# Tuning an antibody against a DUF465 protein

The target was a DUF465 domain-containing protein, and the binder an antibody Fv. All structures and outcomes here were computed, not measured.

Target sequence: MSHTPHELAADFPEYAEKIQALKLSDAHFAKLSEAYHEVNRQVHRAETDVEPTGDAEIEALRRERVRLKDELFAILSK

Starting design: VH: QVQLVQSGAEVKKPGASVKVSCKASGYTFRSKKAVWVRQAPGQGLEWMGDLDLEDGETFYSENFKGRVTMTRDTSTSTVYMELSSLRSEDTAVYYCARFIDFLLTLVHWGQGTLVTVSS VL: DIQMTQSPSSLSASVGDRVTITCQASQDINKYLSWYQQKPGKAPKLLIYYADNLADGVPSRFSGSGSGQDYTLTISSLQPEDFATYYCLQLYSLPRTFGQGTKLEIK

Here is the predicted structure of the unmutated complex.
Amino acid sequence: MSHTPHELAADFPEYAEKIQALKLSDAHFAKLSEAYHEVNRQVHRAETDVEPTGDAEIEALRRERVRLKDELFAILSK
Amino acid sequence: QVQLVQSGAEVKKPGASVKVSCKASGYTFRSKKAVWVRQAPGQGLEWMGDLDLEDGETFYSENFKGRVTMTRDTSTSTVYMELSSLRSEDTAVYYCARFIDFLLTLVHWGQGTLVTVSS
Amino acid sequence: DIQMTQSPSSLSASVGDRVTITCQASQDINKYLSWYQQKPGKAPKLLIYYADNLADGVPSRFSGSGSGQDYTLTISSLQPEDFATYYCLQLYSLPRTFGQGTKLEIK
């Protein structure tokens, strides 16, 4: 099956079609989307103990996830 | 934290090659790319190329086309930069760095390796 | 290729001063810009990423701003340890390009 990133569309279901379109047409949006996918993956691995991660490091990952999500939303909500 | 430790200084003659190593140790956020940057004496920073750490794909600066090769050894967490056909203008400090995808920038840097090219 | 023009090339300032350094990109780089500090004989140290985010461990007197083509690094109250050379780096497209640097000296 495909490795479709579900995280962004799951967070913004009302923008699912716009997300798909921007990932194909806007290099800036595509870069942010990939960064968001990566930080989500790392938070998930840290929270499920797949990769042992200290509390300060997990909090830094969550902080970066919030920053990326907010930036993506600012683009989507235009 | 992440340490990037580079091989020691080198003195080379024009026309020779140099291979600089950069070994990663310690815990970090996963990085997908190693990046090489150099700095000639008294000059600014110059990007040389990127190396993807998962698949080994490389992207080189046109300024080094045909003379630079970047490789990895995943078993030792070490990356290499080899510069051939050395010229006196290649005298510089060579840095390795790591690009952290979710920070969108270079975060960790090695201590630098001085390569001197003289006759 | 995206060219980064950094201003000024050098600057003299006193402890306690507010210092501003700018970088101008030859095209829109969408905030994919970082600021680095470099002291003689040392590797560059990340200060600011994505135009305006303070890197961990960097004092809050450092700040970044800008969008599009124009970006600024500000030191709100200069300290003795801040005398160094500062570089911007664009990370929007390859080749990755640095500004030429700004040497900040004590007055």
């Amino acid at each position: 099956m495909s490795h479709t990133p579900h995280e962004l569309a799951a967070d913004f279901p009302e923008y699912a079609e716009k997300i798909q379109a921007l990932k194909l047409s806007d290099a800036h949006f595509a870069k942010l989307s990939e960064a968001y996918h990566e930080v989500n993956r790392q938070v998930h691995r840290a929270e499920t103990d797949v990769e042992p991660t200290g509390d300060a490091e997990i909090e830094a990952l969550r902080r970066e996830r919030v920053r990326l999500k907010d930036e993506l939303f600012a683009i989507l909500s235009k | 934290q992440v340490q990037l430790v580079q091989s020691g200084a080198e003195v080379k003659k024009p026309g020779a090659s140099v291979k600089v190593s950069c070994k990663a140790s310690g815990y970090t956020f996963r990085s997908k790319k190693a990046v090489w940057v150099r700095q000639a004496p008294g000059q600014g920073l110059e990007w040389m190329g990127d190396l993807d750490l998962e698949d080994g794909e490389t992207f080189y600066s046109e300024n080094f086309k045909g003379r630079v090769t970047m490789t990895r050894d995943t078993s030792t967490s070490t990356v290499y930069m080899e510069l051939s056909s050395l010229r006196s203008e290649d005298t510089a400090v060579y840095y390795c760095a790591r690009f952290i995808d979710f920070l969108l920038t270079l975060v960790h840097w090695g201590q630098g390796t001085l390569v001197t090219v003289s006759s | 290729d995206i060219q980064m023009t950094q201003s000024p090339s050098s600057l003299s300032a006193s402890v306690g001063d507010r210092v501003t350094i700018t970088c101008q990109a030859s095209q829109d780089i969408n905030k994919y810009l970082s600021w680095y500090q470099q002291k003689p004989g040392k590797a560059p140290k990340l200060l600011i990423y994505y135009a305006d985010n303070l890197a961990d461990g960097v004092p809050s007197r450092f700040s970044g701003s800008g969008s599009g083509q124009d970006y600024t690094l500000t030191i709100s109250s200069l300290q003795p340890e801040d005398f160094a050379t500062y570089y911007c780096l664009q990370l929007y497209s390859l080749p990755r390009t640095f500004g030429q640097g700004t040497k900040l000296e004590i007055k």

Numbering is sequential along each chain. Antibody residues are marked heavy or light; all others belong to the target.

The starting design sat against a largely helical surface. Heavy F102, in CDR-H3, lay among target V39, Q42, L61 and E64, while CDR-H1 formed salt bridges with target glutamates. Light-chain tyrosines met target H28, K31, L32, E64, R67 and E71. Each step below modified the best design so far, the incumbent, and was compared with it.

## 1. Heavy L103D

Heavy L103, in CDR-H3, rested against target E64. With aspartate there, predicted binding was much weaker, and no reliable pose emerged. A negative charge beside the glutamate probably introduced repulsion while removing nonpolar contact.

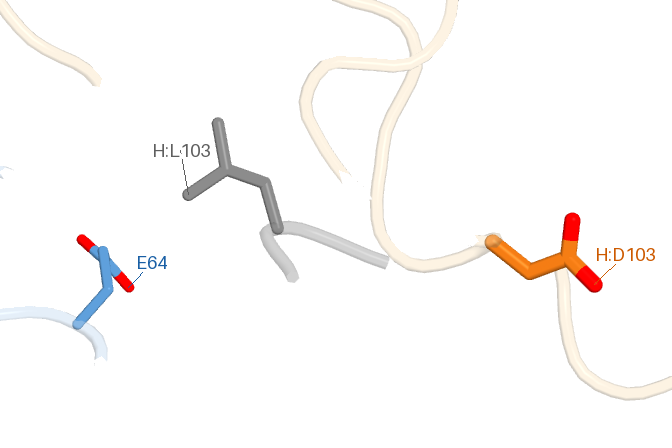
Heavy L103D overlaid on the earlier pose, with the old side chain gray, the new one orange and target E64 blue. Each close-up shows one of several predicted models, with close polar atoms joined by dashes; the discussion ignores those that don't recur across predictions.

## 2. Light Y50T

In CDR-L2, light Y50 touched target L32 and E71 and hydrogen-bonded to the latter. Threonine was computed to be highly unfavorable, leaving the antibody's placement uncertain. It retained a hydroxyl but probably lacked the ring's reach and surface.

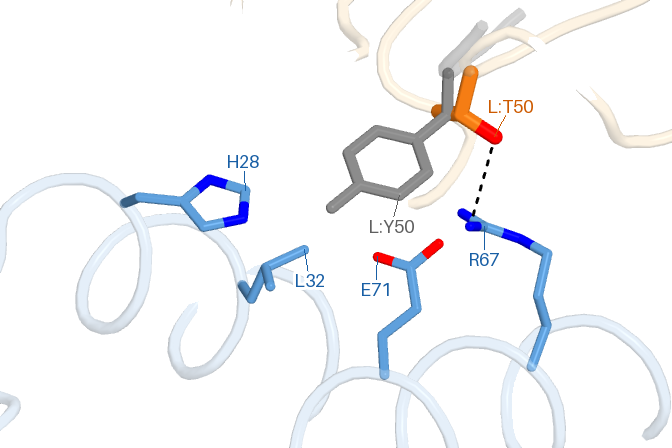
Light Y50T with target H28, L32, R67 and E71.

## 3. Heavy R30K + light D56E

Heavy R30 (CDR-H1) formed a salt bridge with target E51, as light D56 (CDR-L2) did with target R63. Substituting both left predicted binding about the same, and the incumbent stayed.

Both bridges disappeared, and heavy K30 and heavy D101 sat near like charges, target R45 and E34 respectively. A new bridge from light K31 to target E71 may have compensated.

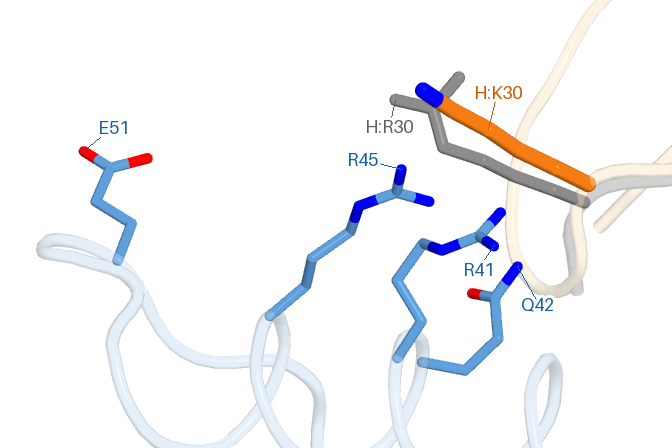
Heavy R30K with target R41, Q42, R45 and E51.

## 4. Heavy F29Q

Heavy F29, in CDR-H1, leaned on target L61. Glutamine made little difference to the modelled interaction and was not kept. It hydrogen-bonded to target E51, while heavy R30 took over the contact with L61, suggesting that this loop could trade partners cheaply.

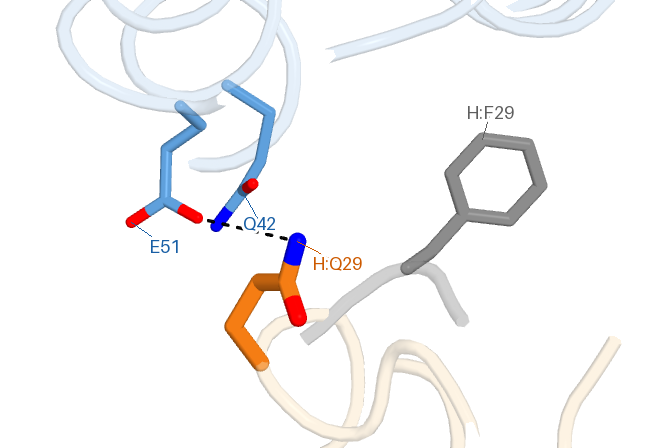
Heavy F29Q with target Q42 and E51, the old binder overlaid on the new pose.

## 5. Light Y32Q

Light Y32, in CDR-L1, lay against target H28 and K31 and hydrogen-bonded to the histidine's side chain and backbone. Glutamine was predicted to destabilize the complex severely. There was no dependable pose to inspect, but a flexible amide presumably could not reproduce the combination of flat ring and well-placed hydroxyl.

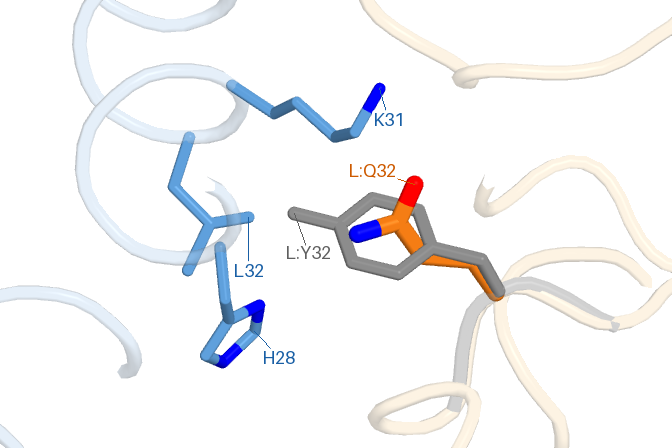
Light Y32Q overlaid on the earlier pose, with target H28, K31 and L32.

## 6. Light Y50S

This step put serine in place of light Y50, the partner of target L32 and E71. The modelled interaction became far weaker and its geometry unclear. As with threonine, a hydroxyl on a short side chain seemed unable to stand in for tyrosine.

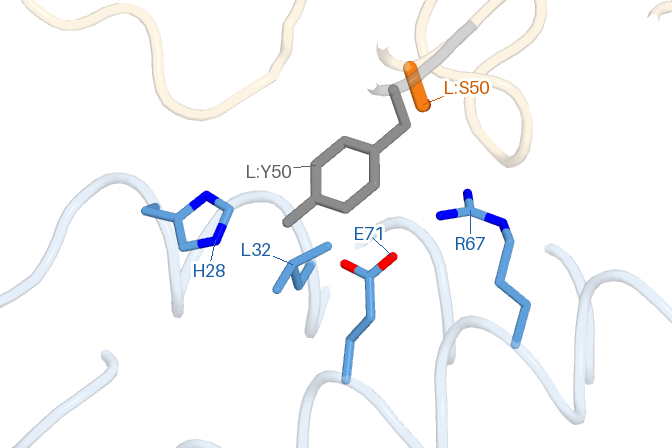
Light Y50S with target H28, L32, R67 and E71.

## 7. Heavy F29V + light Y49L

Heavy F29 touched target L61, while the framework residue light Y49 rested on target E64 and hydrogen-bonded to E64 and R67. The paired substitutions were computed to be strongly unfavorable and gave no trustworthy pose. Losing the tyrosine's hydrogen bonds was a plausible cause, although neither substitution was tested alone.

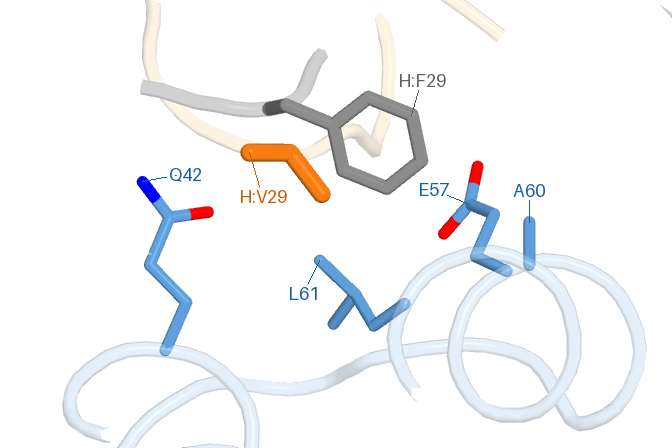
Heavy F29V with target Q42, E57, A60 and L61.

## 8. Heavy R30D + light Y50T

Aspartate reversed the charge of heavy R30, which paired with target E51, and threonine replaced light Y50 beside target L32 and E71. Predicted binding was far weaker, with no settled arrangement. Light Y50T had been similarly damaging alone, so the charge reversal's own effect remained unknown.

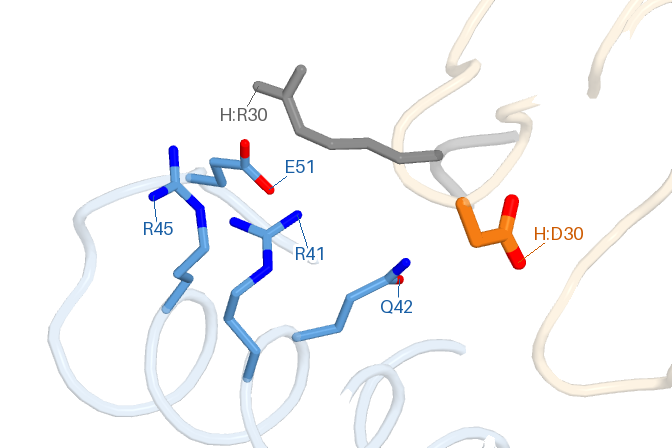
Heavy R30D overlaid on the earlier pose, with target R41, Q42, R45 and E51.

## 9. Heavy F29Y + heavy F102Y

A hydroxyl was added both to heavy F29, beside target L61, and to heavy F102, among target V39, Q42, L61 and E64. The modelled interaction grew stronger, and this design became the incumbent.

Heavy Y102 kept the same neighbors, while heavy Y29 only grazed target Q42 and T53. Tyrosine may have suited the partly polar surroundings, but the contacts did not explain the gain or show which substitution supplied it.

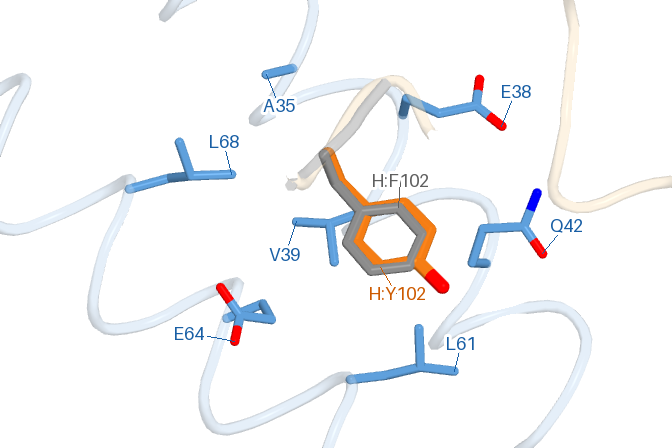
Heavy F102Y with nearby target residues, including V39, Q42, L61 and E64.

## 10. Heavy D101T

Heavy D101, in CDR-H3, pressed against target E38, bringing negative charges together. Threonine was predicted to stabilize the complex and was carried forward. It touched both target E34 and E38, and the likely benefit was contact with this acidic patch without the repulsion.

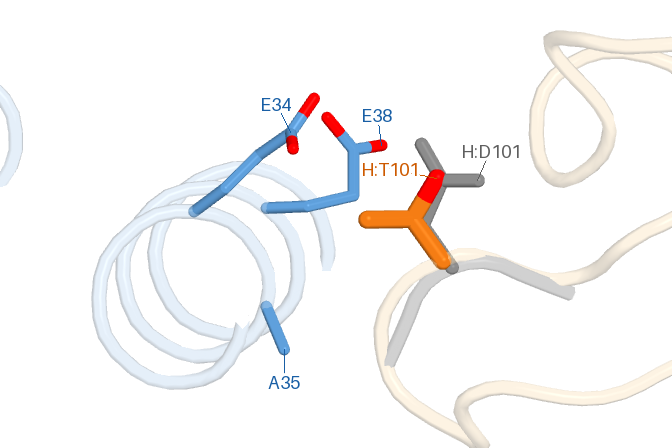
Heavy D101T with target E34, A35 and E38.

## 11. Heavy Y102N + light Y49P

Heavy Y102 nestled among target V39, Q42, L61 and E64, and light Y49 hydrogen-bonded to target E64 and R67. Replacing them with asparagine and proline weakened predicted binding sharply, and the antibody could not be placed reliably. Losing either ring could have been responsible, and proline may also have strained the framework backbone.

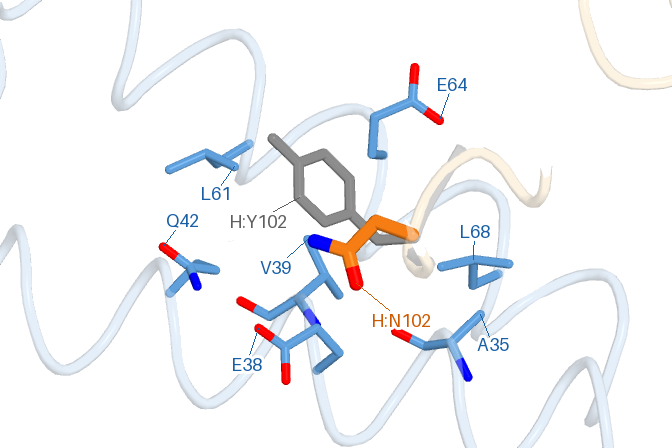
Heavy Y102N overlaid on the earlier pose, with target residues including V39, Q42, L61 and E64.

## 12. Light Y92Q

In CDR-L3, light Y92 lay against target H28 and K31, its backbone hydrogen-bonding to the lysine. Glutamine was computed to be unfavorable. The backbone bond survived, and light D56 regained its bridge to target R63, but the ring's packing was gone, which probably accounted for the loss.

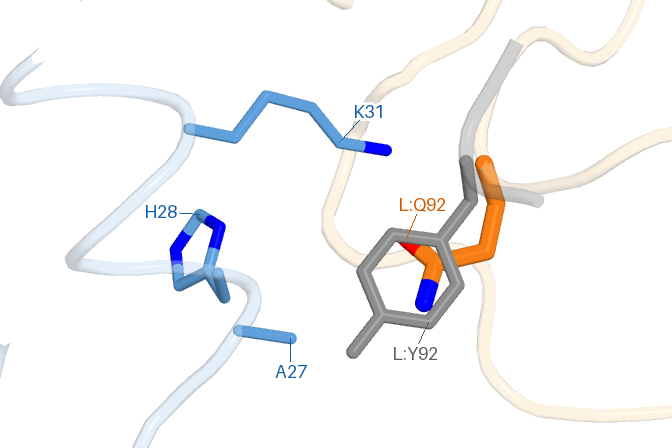
Light Y92Q with target A27, H28 and K31.

## 13. Light Y92E

Next, glutamate replaced the same tyrosine beside target H28 and K31. Predicted binding was weaker than the incumbent's. Light E92 kept the backbone bond and added a salt bridge to target K31, while light N53 lost touch with target R67. An exposed charge pair apparently could not make up for the aromatic surface.

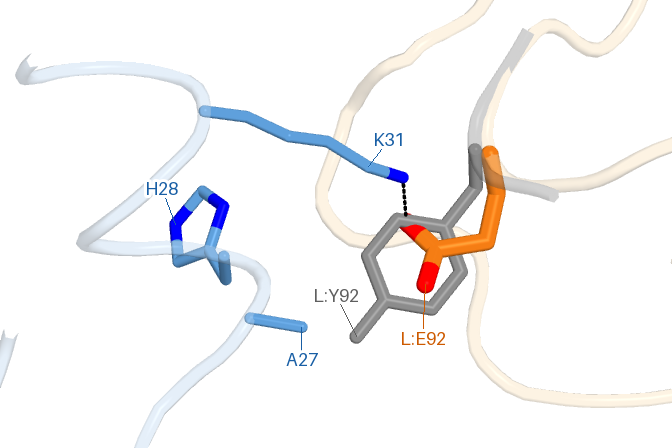
Light Y92E with target A27, H28 and K31.

## 14. Light N53D

Light N53, in CDR-L2, rested against target R67. Aspartate was predicted to destabilize the complex. It still touched the arginine but formed no salt bridge with it. The contacts offered no clear explanation, though target E64 and E71 may have made the neighborhood unwelcoming to another acid.

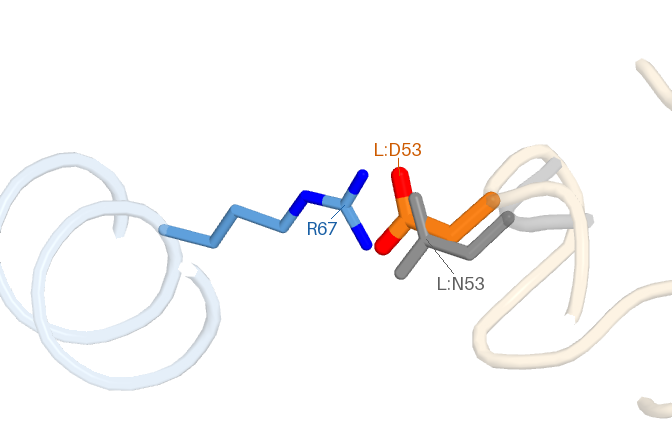
Light N53D with target R67.

## 15. Heavy Y27R

Heavy Y27, in CDR-H1, made only glancing contact with target P52 and E57. With arginine, predicted binding was stronger, giving a new incumbent. Heavy R27 lay along target E57, formed a salt bridge with it and hydrogen-bonded to the backbone of target P52. Its reach and positive charge probably turned a marginal position into a useful one.

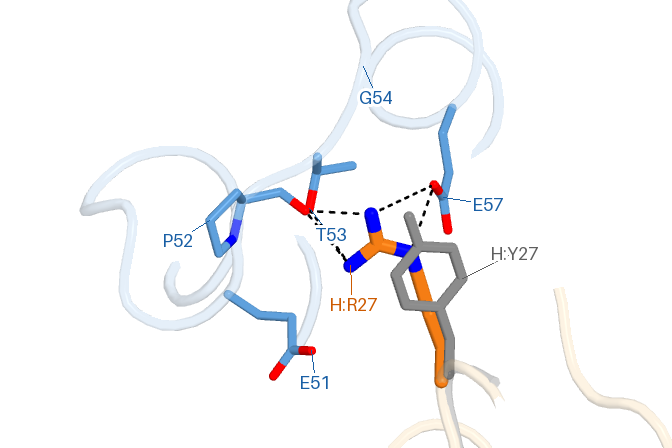
Heavy Y27R with target E51, P52, T53, G54 and E57.

## 16. Heavy L104A

Heavy L104, in CDR-H3, covered target A35. Trimming it to alanine made the modelled interaction much weaker. Heavy A104 had no consistent contact with the target, and although heavy Y102 now reached A35, light Y50 lost its contact with target L32. The leucine's bulk seemed both to fill space and to support neighboring contacts.

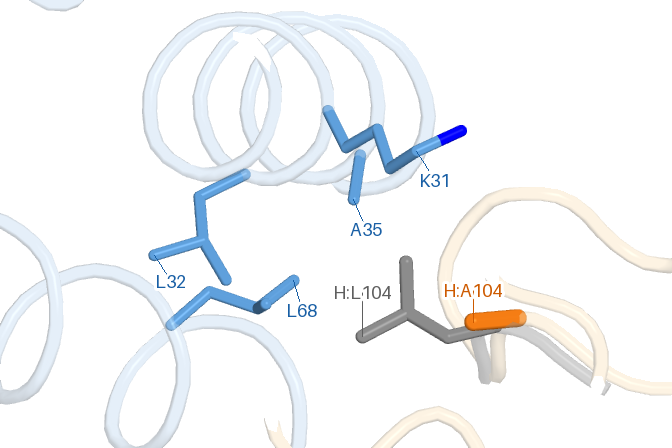
Heavy L104A with target K31, L32, A35 and L68.

## 17. Heavy Y29K

In the incumbent, heavy Y29 had come to rest against target E51. Lysine was computed to be roughly neutral and was not adopted. Its backbone hydrogen-bonded to target Q42, an interaction needing no particular side chain. Together with step 4, this suggested a tolerant position.

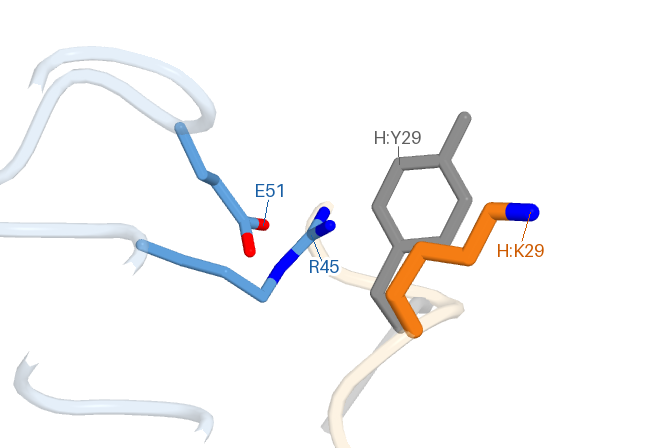
Heavy Y29K with target R45 and E51.

## The resulting design

The best design carried heavy Y27R + heavy F29Y + heavy D101T + heavy F102Y. Its predicted binding was much stronger than the starting design's, and its interface was modelled with confidence.

Final sequence: VH: QVQLVQSGAEVKKPGASVKVSCKASGRTYRSKKAVWVRQAPGQGLEWMGDLDLEDGETFYSENFKGRVTMTRDTSTSTVYMELSSLRSEDTAVYYCARFITYLLTLVHWGQGTLVTVSS VL: DIQMTQSPSSLSASVGDRVTITCQASQDINKYLSWYQQKPGKAPKLLIYYADNLADGVPSRFSGSGSGQDYTLTISSLQPEDFATYYCLQLYSLPRTFGQGTKLEIK

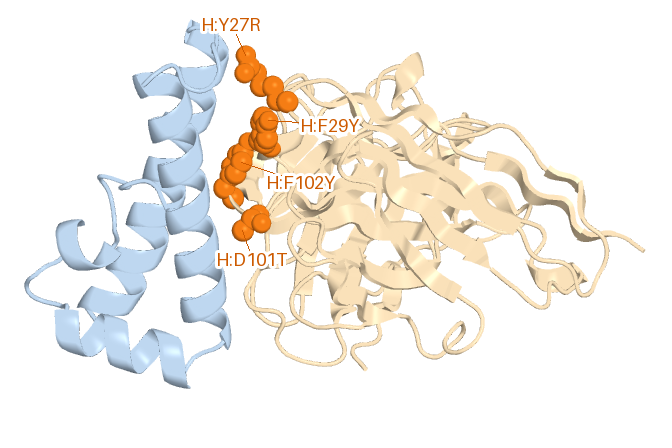
The final complex, with the target pale blue, the binder pale orange and side chains that differ from the start as orange spheres.

## What this target wants

The predictions favored keeping aromatic side chains against the helices: light Y32 and light Y92 at target H28 and K31, and light Y50 at target L32 and E71. They also favored bulky nonpolar residues at heavy 103 and 104, against target E64 and A35. Rings at heavy 102 and light 49 looked valuable too, though both were changed only in paired substitutions.

Near the target's acids, the preferred residues were neutral threonine at heavy 101, beside target E38, and arginine at heavy 27, reaching target E57. Heavy 29 accepted varied chemistry. The changes to avoid, by these predictions, were shrinking heavy L104, trading the light-chain rings for smaller polar groups, and placing acids at heavy 101, heavy 103 or light 53.